Q: What surface of the target, an IPExxxVDY family protein from Bacteroidota, does this antibody Fv cover?

The target sequence is: MRFRASFCDPFQPEIIELKGITTAAEALSFFQQVPWLNYLERMAGASHDAIFYAPSFEVENQANQHGLSISVAGEPQEYEFYVFYKRPKKVRKLFGLVEVLHPNYLSEIHGQTLQEAGEYLNALLRNDLDYLTTRVP

The starting Fv is: VH: EVQLVQSGAEVKKPGESLKISCKGSGYRFKFSYIGWVRQMPGKGLEWMGDIYLYNSKTYYSEKFKVQVTISADKSISTAYLQWSSLKASDTAMYYCARLGLAGPGSSLYWGQGTLVTVSS VL: DIVMTQTPLSLSVTPGQPASISCRSSQSFLESRGKRLLHWYLQKPGQSPQLLIYEASLHLEGVPDRFSGSGSGTDFTLKISRVEAEDVGVYYCMQRFKADITFGQGTKVEIK

Predicted complex (target, then binder):
Amino acid sequence: MRFRASFCDPFQPEIIELKGITTAAEALSFFQQVPWLNYLERMAGASHDAIFYAPSFEVENQANQHGLSISVAGEPQEYEFYVFYKRPKKVRKLFGLVEVLHPNYLSEIHGQTLQEAGEYLNALLRNDLDYLTTRVP
Amino acid sequence: EVQLVQSGAEVKKPGESLKISCKGSGYRFKFSYIGWVRQMPGKGLEWMGDIYLYNSKTYYSEKFKVQVTISADKSISTAYLQWSSLKASDTAMYYCARLGLAGPGSSLYWGQGTLVTVSS
Amino acid sequence: DIVMTQTPLSLSVTPGQPASISCRSSQSFLESRGKRLLHWYLQKPGQSPQLLIYEASLHLEGVPDRFSGSGSGTDFTLKISRVEAEDVGVYYCMQRFKADITFGQGTKVEIK
């Protein structure tokens, strides 16, 4: 399976395309190396005008367009991870009579730990869609 | 799941004080910014400023910095917009909105609005 | 200061015809693909604004396919392929840049 990844650095205006990341192992390695707590510490000490984004890591499976955006919010002493799940999804309309494909259906889960966010990422990287759709429906 | 419920419409006279509220639901709200937006009759949307509920740190648009006070009580997930002395020109609809730091759709939820009418 | 400029400010459309609304940001570094900062809101008569398009081009669930957003850098466009009566209202682009938030002036869309 091949992946596309990007990173939002809070102190840089541009989204960083991670062209060297195409495999599951590479994506996982990058995620594990993100200094999430260091970013929170630096953001807490920064002026309002210095911050462009929350720090976030994005990964998409190029075979099926399922993707995650993983970010952190809060303070160094109290924070939580947010996981956004984007994928093609059939949704029902007209009181369940018609199914329509939404090419970029978005759902989210808040209040996650770093470990839980890593579990969602691992599920995406092994293409465990049942895990993802059950937990972020 | 996330809702913003604003206090009811107000009819005031010039010189009176006013504090309006915006209540959100749940603990997930505490790491969010709550913004205030003014819409004067027949006019567009103007961002006034916001507050980070966790620590009550505020940011004001320069236009509104001395005109209003934004505050919060994170224990009840509520943000406030306050005037010490209302003017007729403060007549407007005031919306609150959730502005998060994380993820797509950072301004997904608007309150229903609070109409403030200031007339002698 | 960031200025968001919308054109046109008013649009009167025959039902079923297309509409196009432009939004330009004064902040030039958005040319580096900062689409993630640009959102479109619709305020229907008598209602609060509602998010229509996020990150320049992405739909929320329930947004009709006749709406499309595009653009990058400083220039963004919202298109309605066939305007319907329920599309009447004022359309605002909004950009969140760092912690600053700026709305365009709004584009009023009416049915002719």

A: It covers strand residues such as Ile15, Glu58, Tyr82, Phe84 and Leu106, along with loops that carry His48, Phe52, Tyr53, Glu75 and Glu78. The surface thus mixes aromatic and aliphatic patches with acidic groups. Structures and outcomes alike are computed, so each verdict rests on a model's rating of the interface rather than an experiment.

Binder residues are marked HC for the heavy chain or LC for the light, and unmarked residues are the target's. Numbering runs sequentially along each chain.

Q: What does HC Pro104→Val do in CDR-H3?

A: It comes out level with the starting design in the prediction and is not kept. The proline rests against Phe84 and Leu106, whereas valine only grazes Ala54 and Ser56. Elsewhere, a salt bridge from LC Glu55 to Lys86 is among the gains, while LC Glu61 loses its hydrogen bond to Tyr105. These changes may roughly cancel.

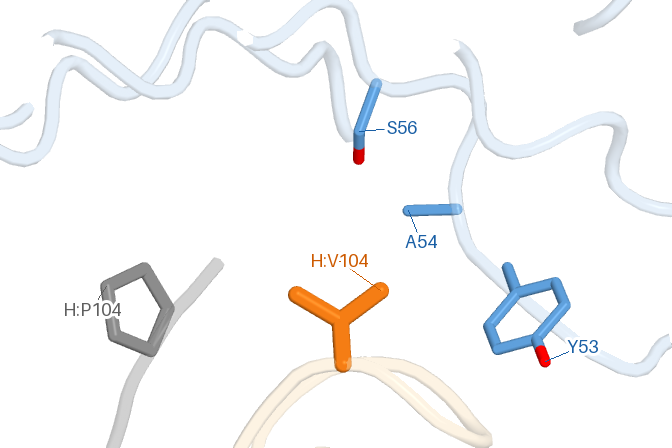
HC Pro104→Val is shown near Tyr53, Ala54 and Ser56, with the old binder laid onto the new pose, the old side chain gray, the new one orange and target residues blue. Only one of the repeated predictions is pictured each time, with dashes for its possible hydrogen bonds; the text follows the consensus of the predictions, so the two can differ.

Q: How does LC His59→Gln fare in CDR-L2?

A: The predicted effect is neutral, so the starting design remains the running best. Histidine brushes His102 and Asn104, and glutamine hydrogen-bonds through its own backbone to His102. HC Leu101 also settles against Tyr82, but these additions bring no clear advantage.

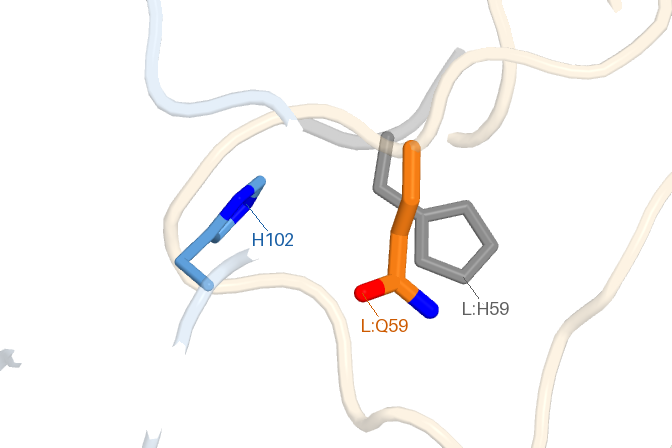
LC His59→Gln is shown beside the target's His102.

Q: What about HC Tyr59→Lys in CDR-H2?

A: Predicted binding is about the same, and the tyrosine stays. Both side chains lie against His48, which suggests that lysine's hydrocarbon stem can stand in for the ring.

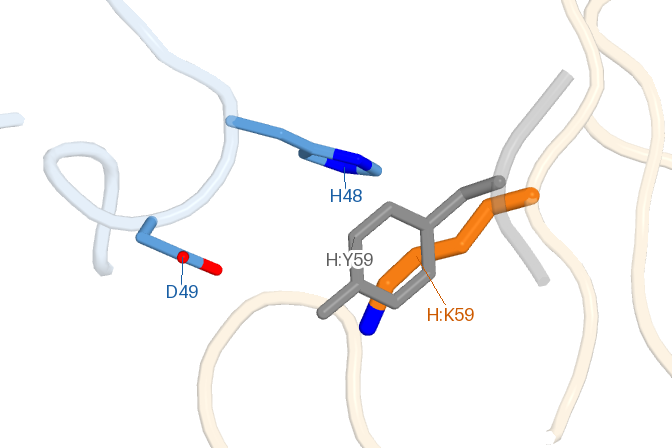
HC Tyr59→Lys is drawn with His48 and Asp49 of the target.

Q: What happens with HC Pro104→Met?

A: This mutant comes out behind the running best in the prediction and is dropped. Methionine still reaches Leu106 but trades Phe84 for Ser69. Although other contacts appear, including HC Leu101 against Tyr82, HC Tyr52 loses its hydrogen bond to Glu75. A long, flexible side chain may fit these strands less well than a compact ring.

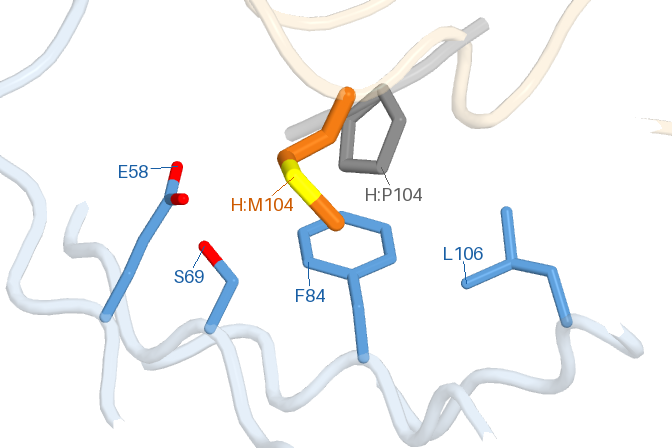
HC Pro104→Met appears among target residues Glu58, Ser69, Phe84 and Leu106.

Q: And HC Tyr52→Phe, in CDR-H2?

A: It is predicted to weaken binding, so it is set aside. Removing the hydroxyl removes the hydrogen bond to Glu75, leaving a ring that only skims Gly74. HC Asn55 picks up a bond to Glu75, while LC Glu61 loses its bond to Tyr105. The hydroxyl seems useful against this polar loop, even when a neighbor takes over its partner.

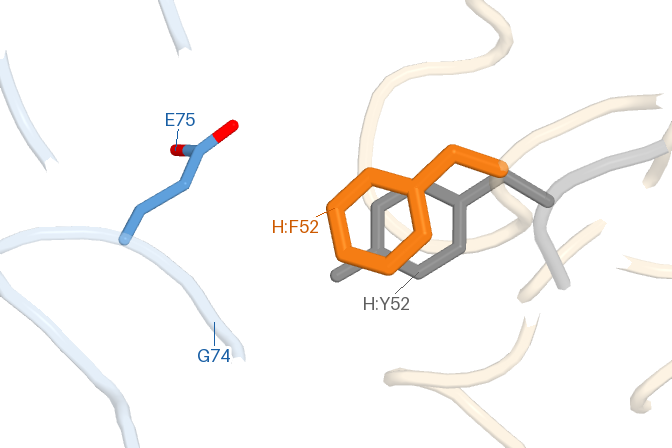
HC Tyr52→Phe is shown with the target's Gly74 and Glu75.

Q: What is the effect of LC Asp100→Asn in CDR-L3?

A: The calculation has no clear preference, and the running best stands. Neither residue makes a lasting contact with the target, which may be why removing the negative charge matters little.

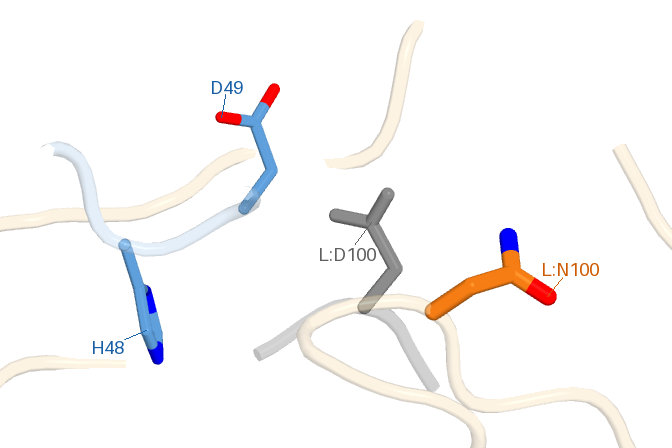
LC Asp100→Asn is pictured with target residues His48 and Asp49.

Q: How does HC Lys57→Leu, in CDR-H2, compare?

A: It is disfavored by the calculation and goes no further. Lysine lightly touches Ala46, and leucine touches His48 just as lightly, so the contacts do not explain the result. Possibly a flexible, charged side chain suits this edge of the interface better than a hydrophobic one.

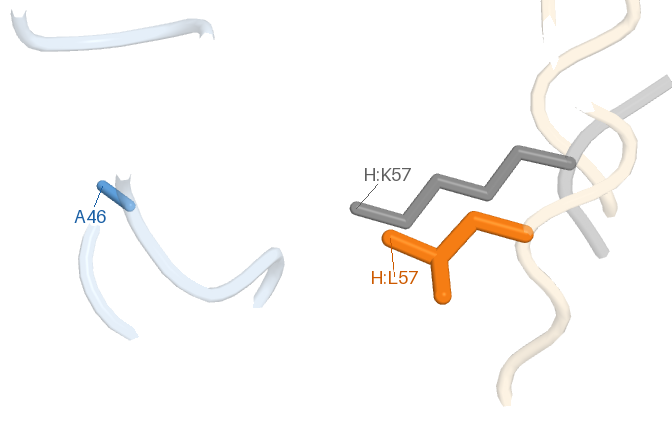
HC Lys57→Leu is drawn alongside the target's Ala46.

Q: Where does LC Leu58→Asn, in CDR-L2, land?

A: It leaves predicted binding essentially unchanged, and the leucine is kept. Leucine sits against Asn104, while asparagine makes only glancing contact with that residue and Lys86. Since the packing can be given up at no evident cost, it probably contributes little to the interface.

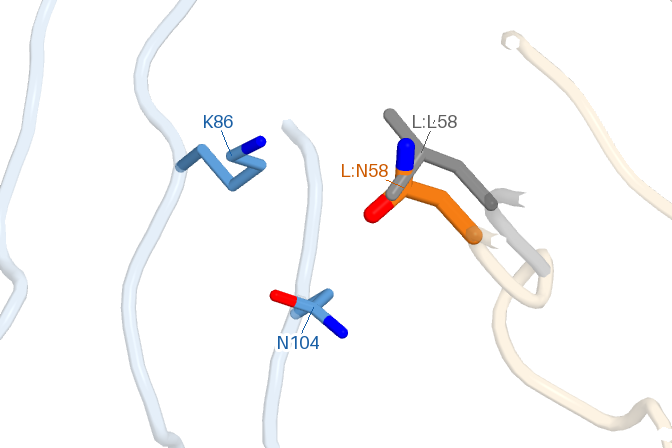
LC Leu58→Asn is pictured with Lys86 and Asn104 of the target.

Q: What does LC His59→Arg do?

A: It is predicted to strengthen binding and becomes the running best. In place of histidine's faint contacts with His102 and Asn104, the arginine backbone hydrogen-bonds to His102. HC Ala102 now meets Ala54 and LC Glu61 meets His102, while hydrogen bonds from LC Glu61 to Tyr105 and from LC Lys98 to the Asp49 backbone disappear.

Glutamine makes the same backbone bond without a benefit, so that bond alone is unlikely to be the explanation. Arginine's charge or the shifts in packing may contribute.

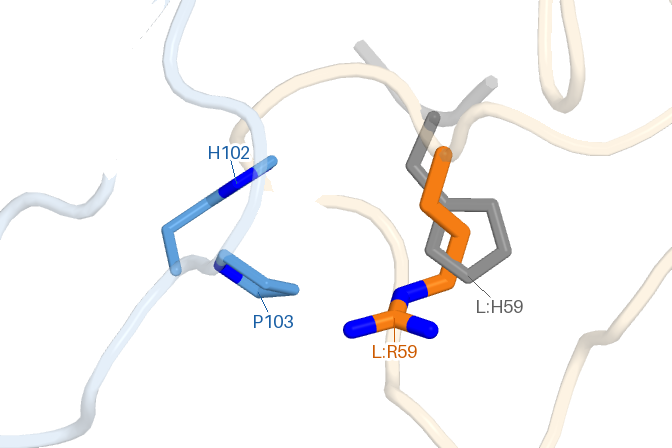
LC His59→Arg is shown next to His102 and Pro103 of the target.

Q: With that arginine carried forward, what about LC Phe29→Arg in CDR-L1?

A: It ties with the running best in the prediction and is not adopted. Phenylalanine has no stable contact with the target, and arginine just reaches Pro13. LC Arg96 gains a hydrogen bond to the Phe52 backbone, perhaps offset by HC Tyr27 leaving His110 and HC Phe31 leaving Ala73.

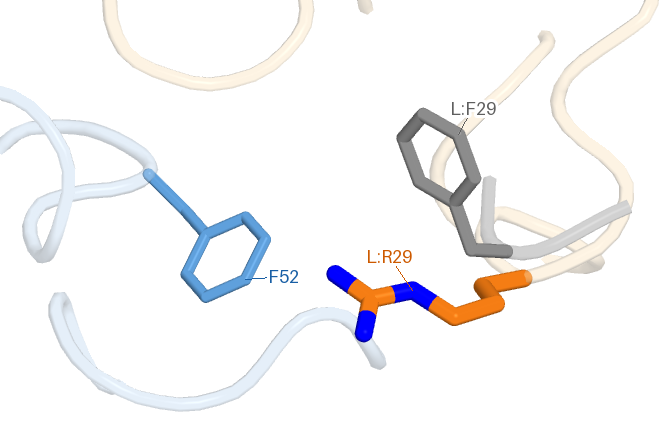
LC Phe29→Arg appears with the target's Phe52.

Q: How does HC Pro104→Ser turn out?

A: The predicted effect is negative, and the proline stays. In the running best it nestles against Ser69, Phe84 and Leu106, whereas serine finds no lasting partner. The bond from HC Tyr52 to Glu75 goes too. With valine tolerated and methionine disfavored, this site appears to prefer a side chain that is both compact and nonpolar.

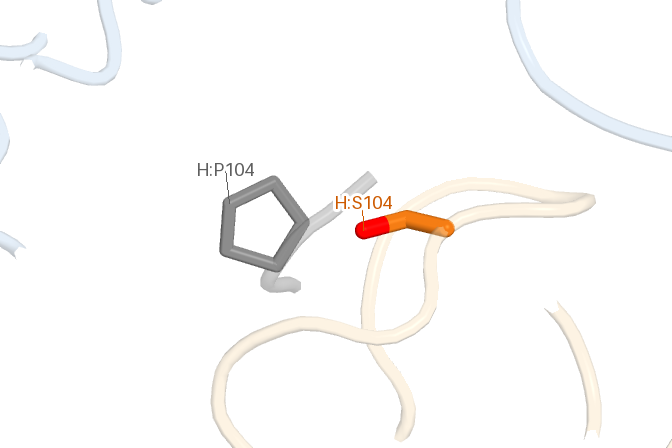
HC Pro104→Ser is shown with the old binder laid onto the new pose and no target residue near enough to draw.

Q: What comes of LC Phe97→Tyr in CDR-L3?

A: Modelled binding hardly changes, so phenylalanine is retained. Either ring sits against Phe52, and the added hydroxyl finds no evident partner. HC Ala102 loses its contact with Ala54 at no clear cost.

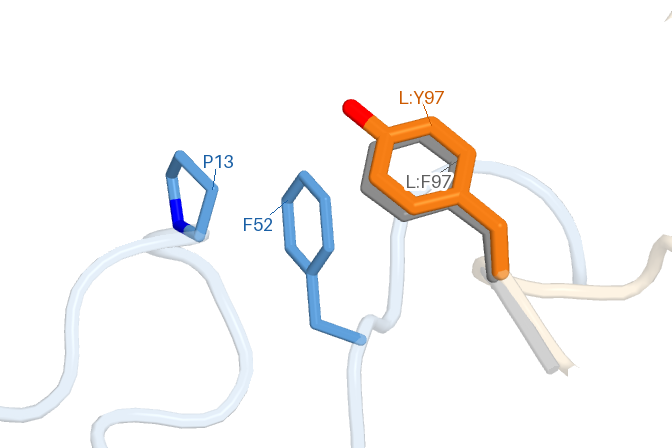
LC Phe97→Tyr is drawn with target residues Pro13 and Phe52.

Q: And HC Tyr33→Asn, in CDR-H1?

A: This substitution is predicted to diminish binding and is discarded. Tyrosine leans on His48, while the shorter asparagine has no consistent contact. HC Tyr52 moves against His48 and gives up its bond to Glu75, and packing on His110 and Ala73 is lost, despite some gains in CDR-H2. The large ring may both cover His48 and help position the neighboring loops.

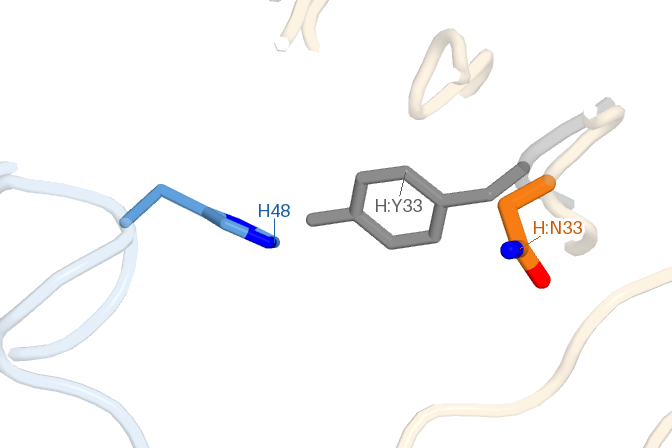
HC Tyr33→Asn is pictured with the target's His48.

Q: What does LC Lys98→Asp do in CDR-L3?

A: The calculation disfavors it, so lysine remains. Lysine lies along Asp49 and Phe52, but aspartate only brushes His48 and Ile51, and HC Ala102 comes away from Ala54. The likely costs are a shorter side chain to pack with and a negative charge near the acidic Asp49.

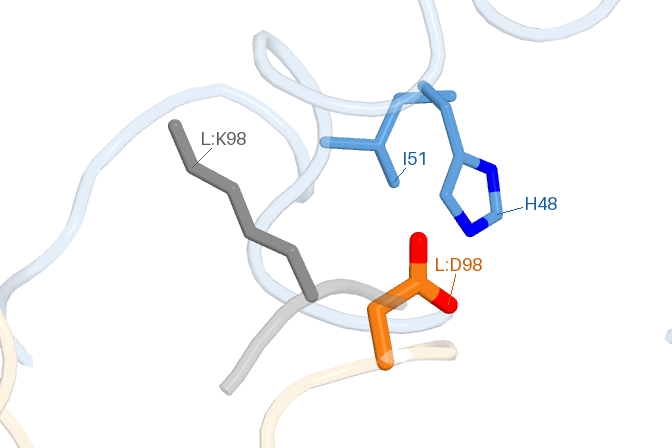
LC Lys98→Asp is shown near His48 and Ile51, with the old binder laid onto the new pose.

Q: How about LC Ser32→Phe in CDR-L1?

A: The prediction puts it on a par with the running best, which is unchanged. Serine grazes Glu14 and Ile15, and phenylalanine makes fuller contact with both. The contacts do not reveal why the extra packing brings no gain.

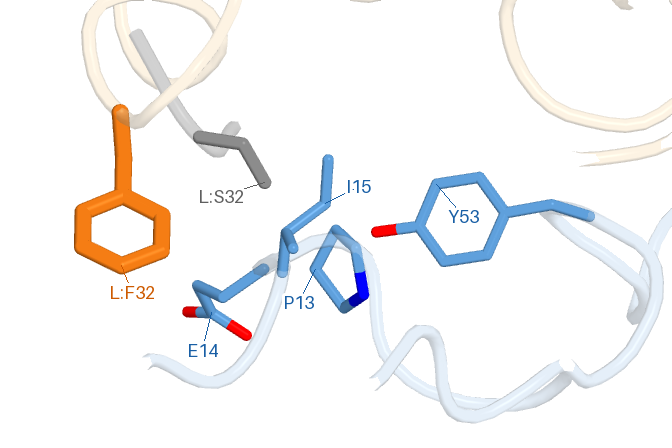
LC Ser32→Phe appears with the target's Pro13, Glu14, Ile15 and Tyr53.

Q: What is the result of HC Tyr59→Arg?

A: Its predicted effect is neutral, and it is not carried forward. Arginine keeps tyrosine's packing against His48 and adds a hydrogen bond to it, while LC Lys98 regains its bond to the Asp49 backbone. Since tyrosine, lysine and arginine fare alike, enough length to lie against His48 may be all this position needs.

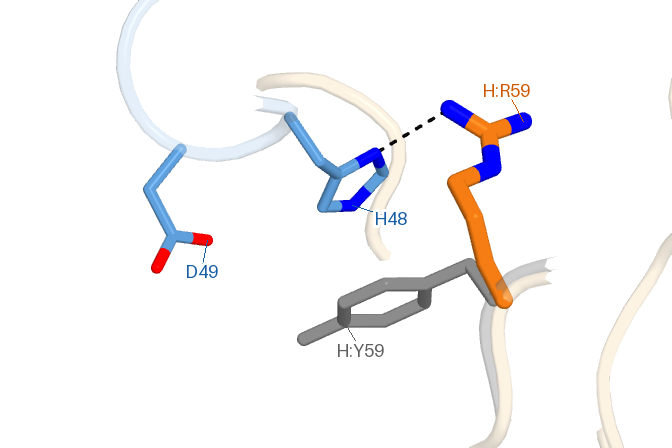
HC Tyr59→Arg is drawn beside target residues His48 and Asp49.

Q: What happens with HC Gly103→Pro in CDR-H3?

A: It comes out far ahead in the prediction and becomes the running best. Glycine scarcely reaches Glu58, whereas the proline ring presses against Cys8 and Tyr53. HC Lys57 and LC Arg96 gain hydrogen bonds to the backbones of Ala44 and Phe52, respectively. In exchange, HC Ala102 leaves Ala54, HC Pro104 leaves Leu106 and HC Tyr52 loses its bond to Glu75, though it does hydrogen-bond to the adjacent Gly74 backbone.

Proline plausibly helps by supplying nonpolar surface where glycine has no side chain, and by stiffening the loop next to HC Pro104.

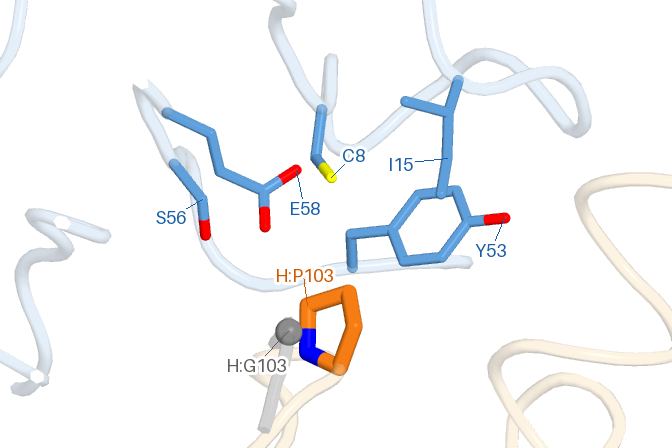
HC Gly103→Pro is shown among target residues Cys8, Ile15, Tyr53, Ser56 and Glu58.

Q: Which design is best overall?

A: It is the one carrying LC His59→Arg and HC Gly103→Pro. It comes out far ahead of the starting design in the prediction, and its interface is modelled with confidence.

Its sequence is: VH: EVQLVQSGAEVKKPGESLKISCKGSGYRFKFSYIGWVRQMPGKGLEWMGDIYLYNSKTYYSEKFKVQVTISADKSISTAYLQWSSLKASDTAMYYCARLGLAPPGSSLYWGQGTLVTVSS VL: DIVMTQTPLSLSVTPGQPASISCRSSQSFLESRGKRLLHWYLQKPGQSPQLLIYEASLRLEGVPDRFSGSGSGTDFTLKISRVEAEDVGVYYCMQRFKADITFGQGTKVEIK

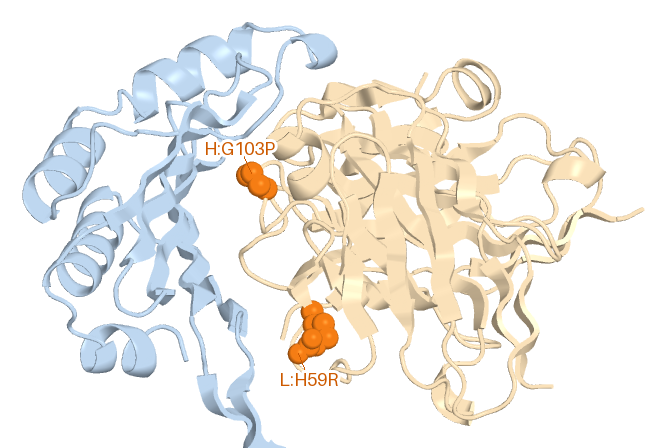
The whole final complex is shown with the target pale blue, the binder pale orange and the side chains from LC His59→Arg and HC Gly103→Pro as orange spheres.

Q: What does this target want from a binder?

A: The predictions favor compact, nonpolar side chains in CDR-H3, with HC Pro103 against Cys8 and Tyr53 and HC Pro104 against Phe84. Along the stretch from His48 to Phe52, they favor the large ring of HC Tyr33 and the long, positive side chain of LC Lys98. Nearby, HC Tyr59 can give way to lysine or arginine, and LC Phe97 to tyrosine. They also favor the hydroxyl of HC Tyr52 beside Gly74 and Glu75, and the basic side chains of HC Lys57 and LC Arg59.

In the final model, HC Phe31 covers a patch that includes Ala73 and Tyr79, while HC Lys30 and LC Arg36 form salt bridges with Glu78 and Glu58, respectively. An aromatic ring and positive charges look well suited there, although no mutant probes those positions.

The calculation argues against a long or polar replacement for HC Pro104, a short one for HC Tyr33, a hydrophobic one for HC Lys57, an acidic one for LC Lys98, and removal of the HC Tyr52 hydroxyl.